Student: What is the target?

Tutor: TrmB, a sugar-specific transcriptional regulator from Paracoccus, or possibly one domain of it.

Student: These are the starting sequences.

Target: MIVKDITIPDDRIDRFILDLLTALDETQISMTEIRVYLVLSQSSLPLSLSEIARRINRDRKMARTIIDKMRESGFVANERDGISLTQESEDERQRLNGLVADALGASVGTRKRSSGPGPAE

Binder: MKEEIKEQIQELEERGIVMKQVARMILNDFLAEFPEISEESRKKMRERLDEYLDIYEKSIKKQIEYLKKELAKL

Backbone model:
């Protein structure tokens, strides 16, 4: 029998959330690039450049610049009916999420890889 | 100067949207990796994240309003 009912203390929850938001706030990746990624990841179909521009509230020229950069990095591709995310972009997302989850898991006290001493005195 | 302020406003608008969506996505991915975390704690974590995101968004909106006022002077 496996008991899977871990309760996370409130101060650990706050620490976890603040660490998460701090890490995101310190990212070097363009917010516009992340916005394009999110728009494409939420679409079941490839999107035209004009539709991407509309959804990120940028003119078409700016959207093209962002898309060209992401294409050169391998994260998007032109398909018959528009622009979509590559498998490489999804693989990279999963890798980063795993690293973040491992680090944050240690923060909430499911200590697997931290050398972490107990709470300081 | 005027175009720089317009770009700063756009970047702040994007930051508010991105922070909310990405933080929620990461929390949900994290909770999926740790099924042993109780439903009570999951609910608290989601609620607390939303509380912090609301504060963050309000701060961004204040910065945008300040920049819009500066833009209107130009």
């Amino acid at each position: 029998m496996i008991v899977k009912d871990i309760t996370i203390p409130d101060d650990r929850i706050d620490r976890f959330i603040l660490d998460l938001l701090t890490a995101l706030d310190e990212t070097q990746i363009s917010m516009t690039e992340i916005r394009v990624y999110l728009v494409l990841s939420q679409s079941s179909l490839p999107l035209s450049l004009s539709e991407i521009a509309r959804r990120i509230n940028r003119d078409r020229k700016m959207a093209r610049t962002i898309i060209d950069k992401m294409r050169e990095s391998g994260f998007v591709a032109n398909e018959r009916d528009g622009i979509s995310l590559t498998q490489e972009s999804e693989d990279e997302r999963q890798r980063l999420n795993g690293l973040v989850a491992d680090a944050l898991g240690a923060s909430v006290g499911t200590r697997k890889r931290s050398s972490g001493p107990g709470p300081a005195e | 100067m005027k175009e720089e302020i317009k770009e700063q406003i756009q970047e702040l608008e994007e930051r508010g949207i991105v922070m909310k969506q990405v933080a929620r996505m990461i929390l949900n991915d994290f909770l999926a990796e740790f099924p042993e975390i109780s439903e009570e704690s999951r609910k608290k974590m989601r609620e607390r994240l939303d509380e912090y995101l609301d504060i963050y968004e309000k701060s961004i909106k204040k910065q945008i309003e300040y920049l819009k006022k500066e833009l209107a002077k130009l």

Where do they meet?

Tutor: Two binder helices and their connecting loop lie against a hydrophobic, helical target surface edged with charges, and against the target's extended N-terminal segment. All structures and binding outcomes here are computed, not measured. Each step modifies the reference, the best design so far.

Student: Briefly, what do Ile17Leu and Tyr56His do to predicted binding?

Tutor: They impair it greatly. Leu17 loses isoleucine's contact with target Arg35, and His56 loses tyrosine's hydrogen bond to target Asp25, perhaps because histidine is shorter.

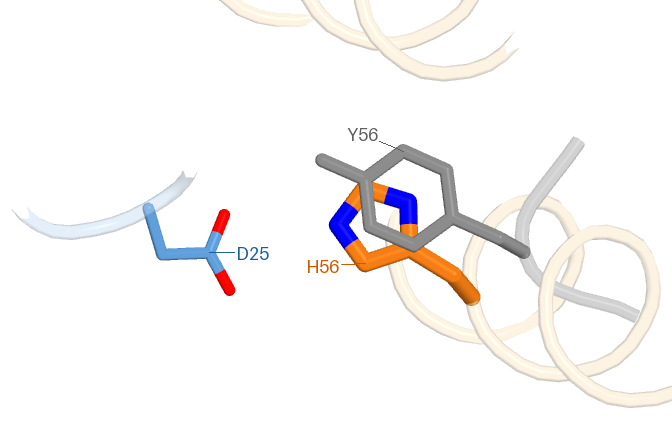
Tyr56His beside target Asp25, with the old side chain gray, the new orange and target residues blue. Here and below, any dashes link polar atoms that lie close in one sampled model; a bond that most other predictions lack is treated as absent in the text.

Student: How do Glu14Leu, Leu27Tyr, Ser38Glu and Tyr52Ile stack up against the reference?

Tutor: Far behind in predicted binding, with no reliable placement of the binder. The original residues bridged to target Arg58, touched Phe16, hydrogen-bonded to Ile6's backbone and covered Ile17, Leu18 and Leu21, respectively. Any of these replacements could be responsible.

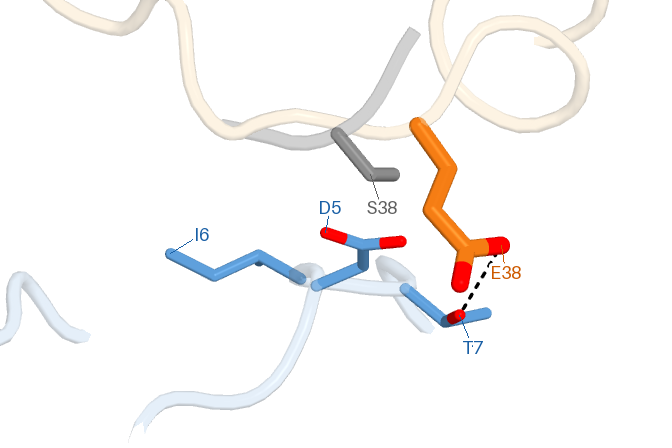
Ser38Glu near target Asp5, Ile6 and Thr7.

Student: Any binding penalty from Glu14Asp, Glu33Leu and Phe34Tyr?

Tutor: None; a gain is predicted, making this the reference. Binder Asp14 keeps glutamate's links to target Thr32 and Arg58 and adds a salt bridge to Arg35, so the shorter acid seems well placed between the arginines. Tyr34 gains a hydrogen bond to target Arg111, while Leu33 grazes Ala101. The credit can't be divided.

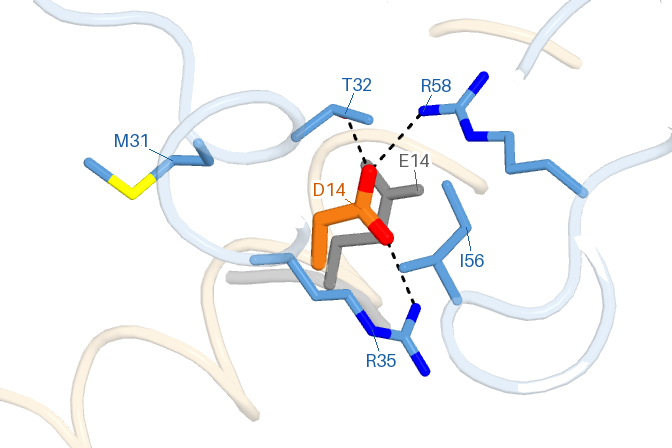
Glu14Asp among target Thr32, Arg35 and Arg58.

Student: If built, would a variant with Phe30Trp and Leu53Ala beat the reference?

Tutor: Probably not; it is predicted to fall short. Trp30 keeps target Phe16 but trades Ala101, Leu104 and Gly105 for Val108, suggesting the larger ring fits less well. Position 53 only brushes target Leu21 either way.

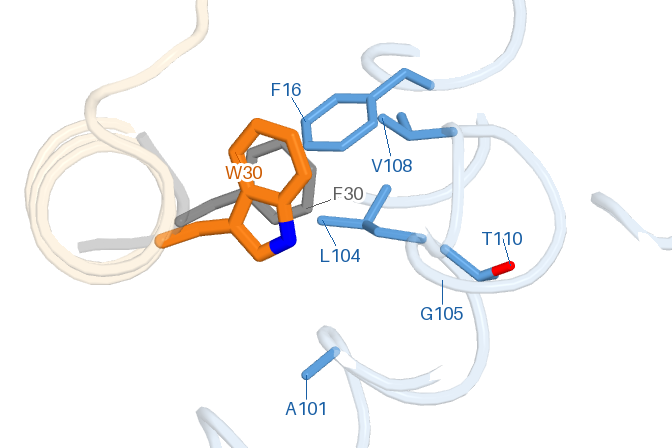
Phe30Trp near target Phe16, Ala101, Leu104 and Val108.

Student: What about Tyr34Phe, Glu36Leu and Tyr56Phe?

Tutor: They sharply impair predicted binding. Both rings lose their hydroxyls, and the hydrogen bonds to target Arg111 and Asp25 disappear. Leu36 keeps its backbone pairing with target Ile6 but not with Asp5.

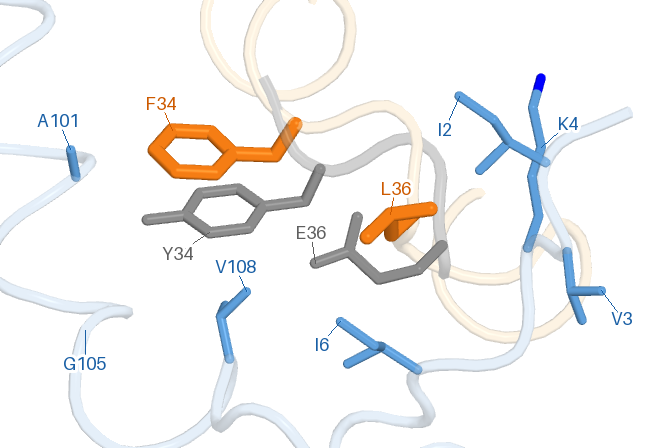
Glu36Leu and Tyr34Phe near target Ile6 and Ala101.

Student: Where do Glu11Lys, Arg48Tyr and Tyr52Thr stand against the reference?

Tutor: Behind it, in the prediction. Tyr48 cannot form arginine's salt bridge to target Asp14, and the smaller Thr52 no longer reaches that residue or Leu18. Position 11 remains marginal to target Arg58.

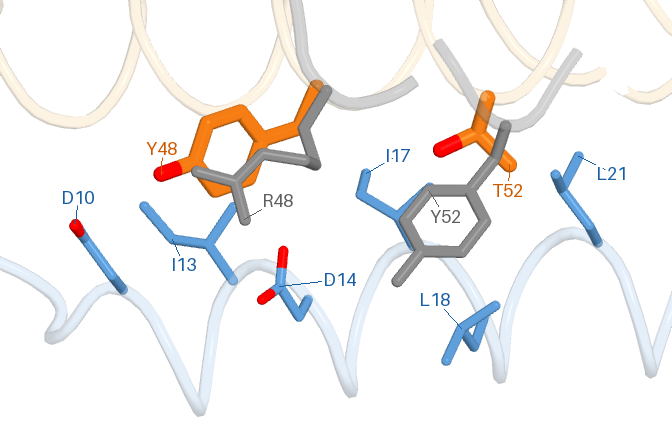
Arg48Tyr and Tyr52Thr facing target Asp14, Ile17, Leu18 and Leu21.

Student: Is there a cost to Asp14Thr, Met19Phe, Glu39Leu and Leu49Tyr?

Tutor: Yes, a large predicted one. Uncharged Thr14 gives up the salt bridges to target Arg35 and Arg58, and Leu39 the bridge to Lys4. Phe19 and Tyr49 add contacts with target Met31 and Leu20, apparently without compensating.

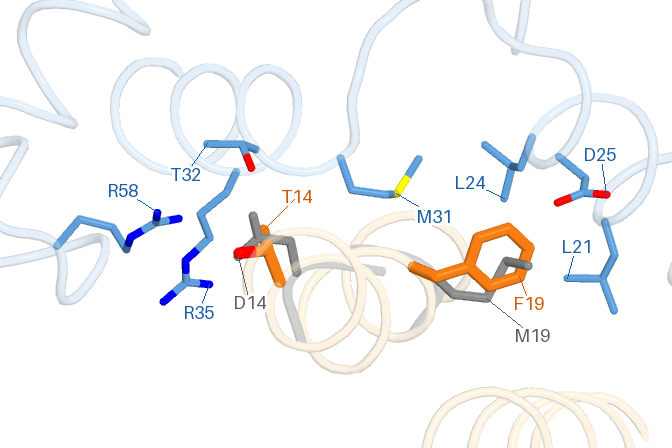
Asp14Thr and Met19Phe near target Leu24, Met31, Arg35 and Arg58.

Student: Would Gln10Arg, Ala23Ser and Tyr34Trp outdo the reference?

Tutor: Probably not; weaker binding is expected. Arg10 puts positive charge beside target Arg58, which may repel it. Trp34 loses tyrosine's hold on target Thr110 and Arg111, while Ser23 sits closer against Leu20.

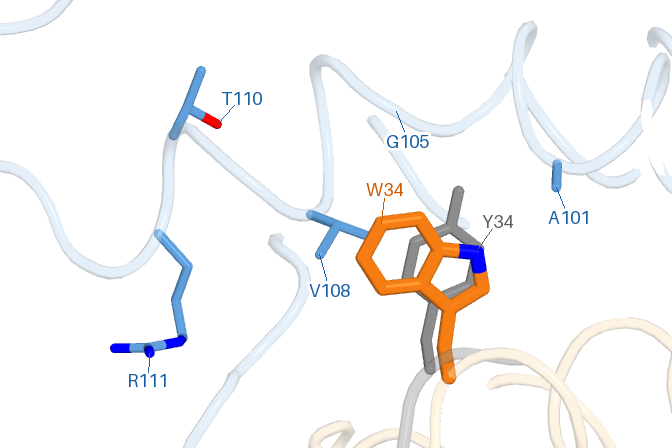
Tyr34Trp near target Thr110 and Arg111.

Student: What is the effect of Glu7Lys, Gln10Lys, Asp14Glu and Tyr34Asn?

Tutor: Predicted binding drops steeply. Both lysines lose contact with target Arg58, as like charges might. Glu14 still bridges to Arg58 but not Arg35, and Asn34 finds no lasting partner.

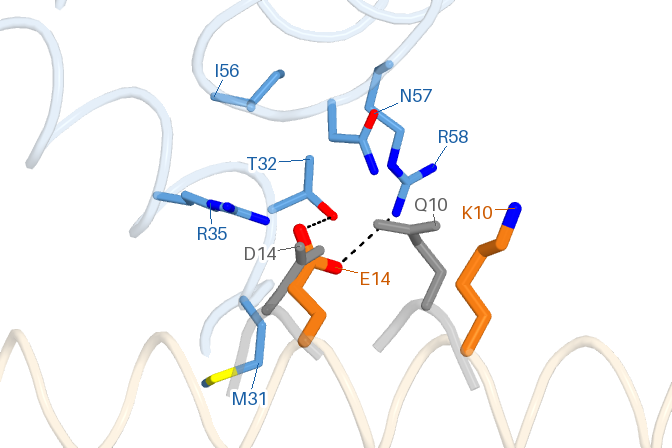
Asp14Glu and Gln10Lys near target Thr32, Arg35 and Arg58.

Student: How do Ile17Glu, Gln21Asn, Glu39Ile and Arg48Ala compare?

Tutor: They come far behind in modelled binding. Ala48 and Ile39 forfeit salt bridges to target Asp14 and Lys4. The shorter Asn21 loses glutamine's contacts with target Leu38 and Gln42, and Glu17 forms no steady link to nearby Arg35.

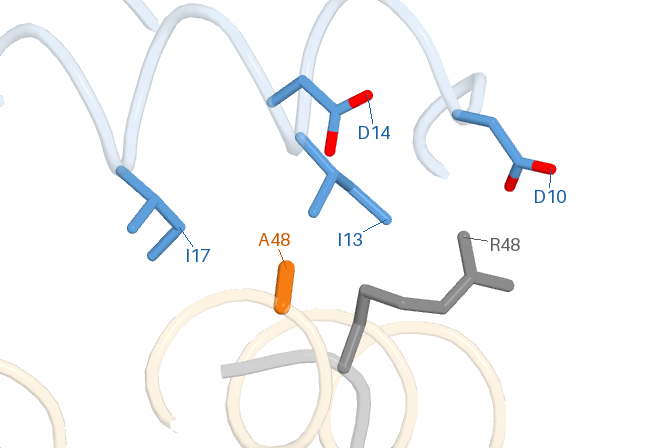
Arg48Ala opposite target Ile13, Asp14 and Ile17.

Student: Any penalty from Arg48Gln, Leu49Ala and Leu53Gly?

Tutor: Yes, a heavy one is predicted. Gln48 offers target Asp14 a hydrogen bond instead of a salt bridge. Ala49 scarcely reaches target Ile17, and Gly53 loses a faint contact with Leu21. Glycine may also loosen the helix.

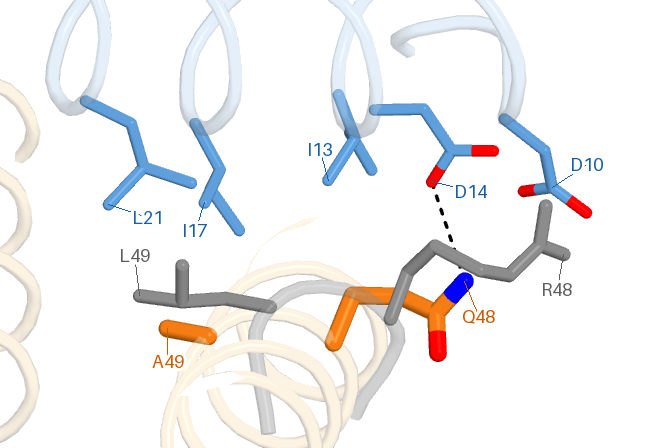
Arg48Gln and Leu49Ala facing target Asp14, Ile17 and Leu21.

Student: Assuming it were built, would a variant with Val22Gly and Arg42Gln beat the reference?

Tutor: Most likely, yes, by the prediction, and it becomes the reference. Gly22 gives up most of valine's contact with target Leu24 and Leu38, and Gln42 only skims Lys4, so these contacts don't explain the gain. Elsewhere, binder Met25, Asp29 and Tyr34 pick up contacts with target Arg93, Asn97 and Ala101, perhaps because the helix settles differently.

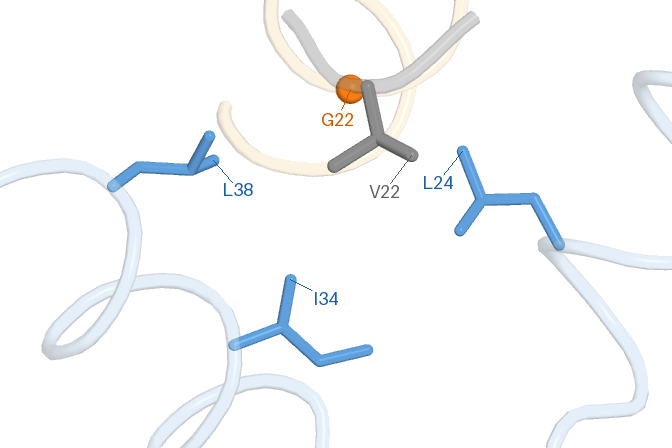
Val22Gly beside target Leu24, Ile34 and Leu38.

Student: Briefly, what follows from Glu13Leu, Arg15Leu, Phe30Leu and Tyr34Asn?

Tutor: Much weaker predicted binding, with the binder displaced. Leu15 loses arginine's bonds to target Asp25, and Leu13 a faint touch on Asn57. Leu30 leaves the target's Phe16 patch for Leu96 and Val100, while Asn34 moves from Ala101 and Thr110 to Asn97 and Val100.

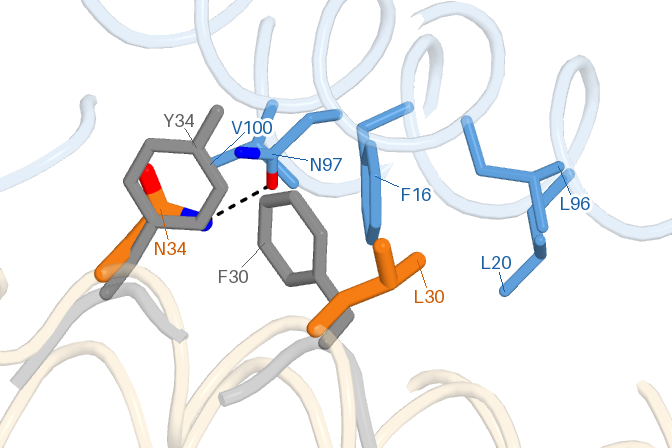
Phe30Leu and Tyr34Asn near target Phe16, Leu96, Asn97 and Val100, with the old binder laid onto the new pose.

Student: How do Gln10Leu, Ile17Val, Gln21Glu and Ala23Ser stack up?

Tutor: Ahead in predicted binding, so they carry forward. Val17 meets target Arg35 more fully than isoleucine did. Otherwise little changes at these positions: Leu10 still lies against target Arg58, Glu21 keeps the hydrogen bond to Gln42, and Ser23 stays peripheral. Binder Glu7 even loses its bridge to Arg58, so the cause is unclear.

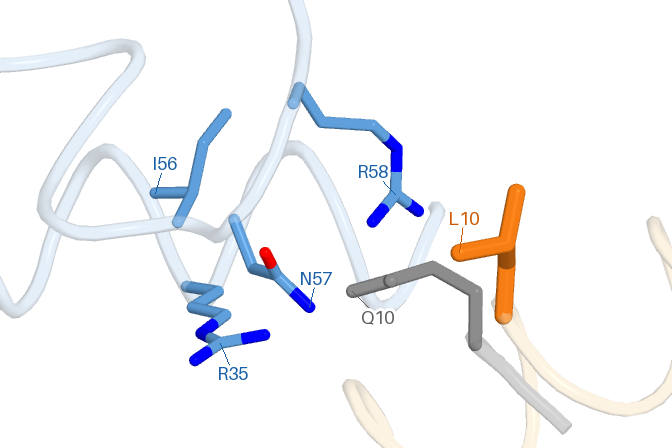
Gln10Leu near target Asn57 and Arg58.

Student: Do Glu36His and Met45Gln carry a penalty?

Tutor: Yes, a severe predicted one, and the binder's position becomes uncertain. Glu36 paired with the backbone of target Asp5 and Ile6, while Met45 covered Ile13 and Phe16. Polar glutamine may suit that greasy patch poorly, but neither replacement is tested alone.

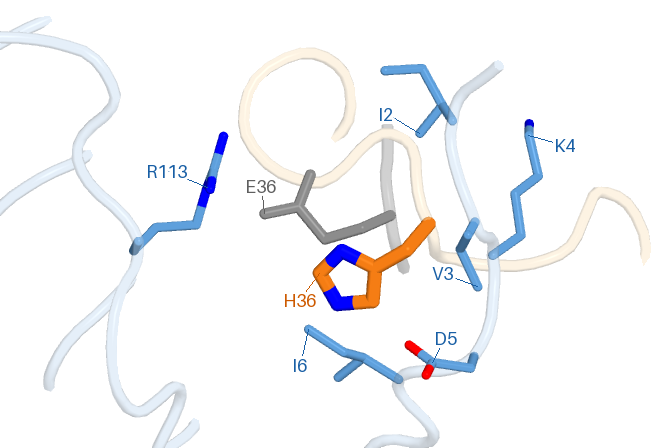
Glu36His near target Asp5 and Ile6, with the variant laid onto the earlier design's pose.

Student: Would Asp29Ser, Tyr34Asp and Ile37Trp beat the reference?

Tutor: Probably not; they are predicted to fall short. Ser29 loses the salt bridge to target Arg93 and the hydrogen bond to Asn97. Asp34 lets go of target Ala101 and Arg113. Trp37 touches target Ile6 as well as Ile8, but neighboring binder residues lose contacts, possibly from crowding.

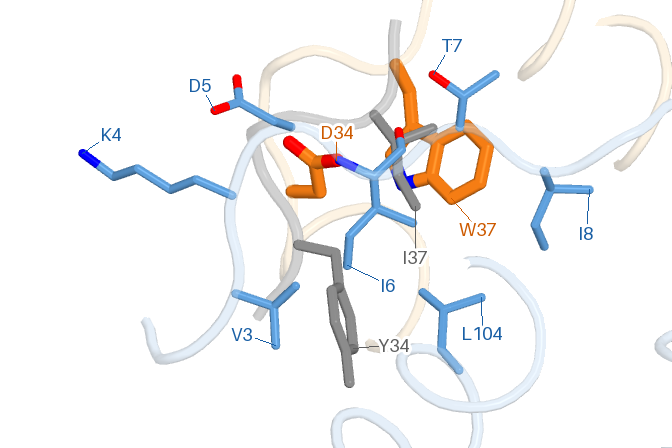
Ile37Trp and Tyr34Asp near target Ile6, Ile8 and Leu104.

Student: Which design comes out best overall?

Tutor: The one combining Gln10Leu, Glu14Asp, Ile17Val, Gln21Glu, Val22Gly, Ala23Ser, Glu33Leu, Phe34Tyr and Arg42Gln. It is predicted to bind far better than the start, with a confidently modelled interface.

Final binder: MKEEIKEQILELEDRGVVMKEGSRMILNDFLALYPEISEESQKKMRERLDEYLDIYEKSIKKQIEYLKKELAKL

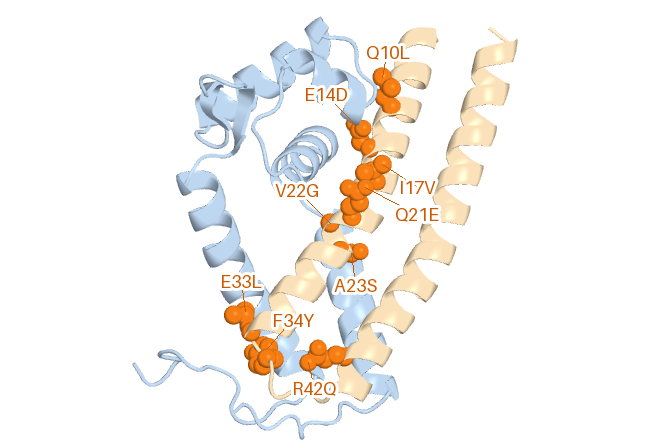
The final complex, target pale blue and binder pale orange, with side chains that differ from the start as orange spheres.

Student: So what does this target want from a binder?

Tutor: Replacements came in groups, so individual preferences are inferences. The predictions favor a hydrophobic center, with binder Val18, Met19, Ile26, Leu27, Phe30, Met45, Leu49 and Tyr52 covering the target's nonpolar helical surface.

Around it they favor matched charges: binder Asp14 between target Arg35 and Arg58, Arg15 at target Asp25, Asp29 at target Arg93, Glu39 at target Lys4, and Lys44 and Arg48 at target Asp10 and Asp14. They also favor hydrogen-bonding tyrosines at binder positions 34 and 56, and a loop whose residues 36 and 38 pair with the target's N-terminal backbone.

They disfavor positive charge near target Arg58, neutralizing the charged anchors, resizing binder Phe30, and shrinking Leu49 or Tyr52. Binder position 22, by contrast, tolerates even glycine.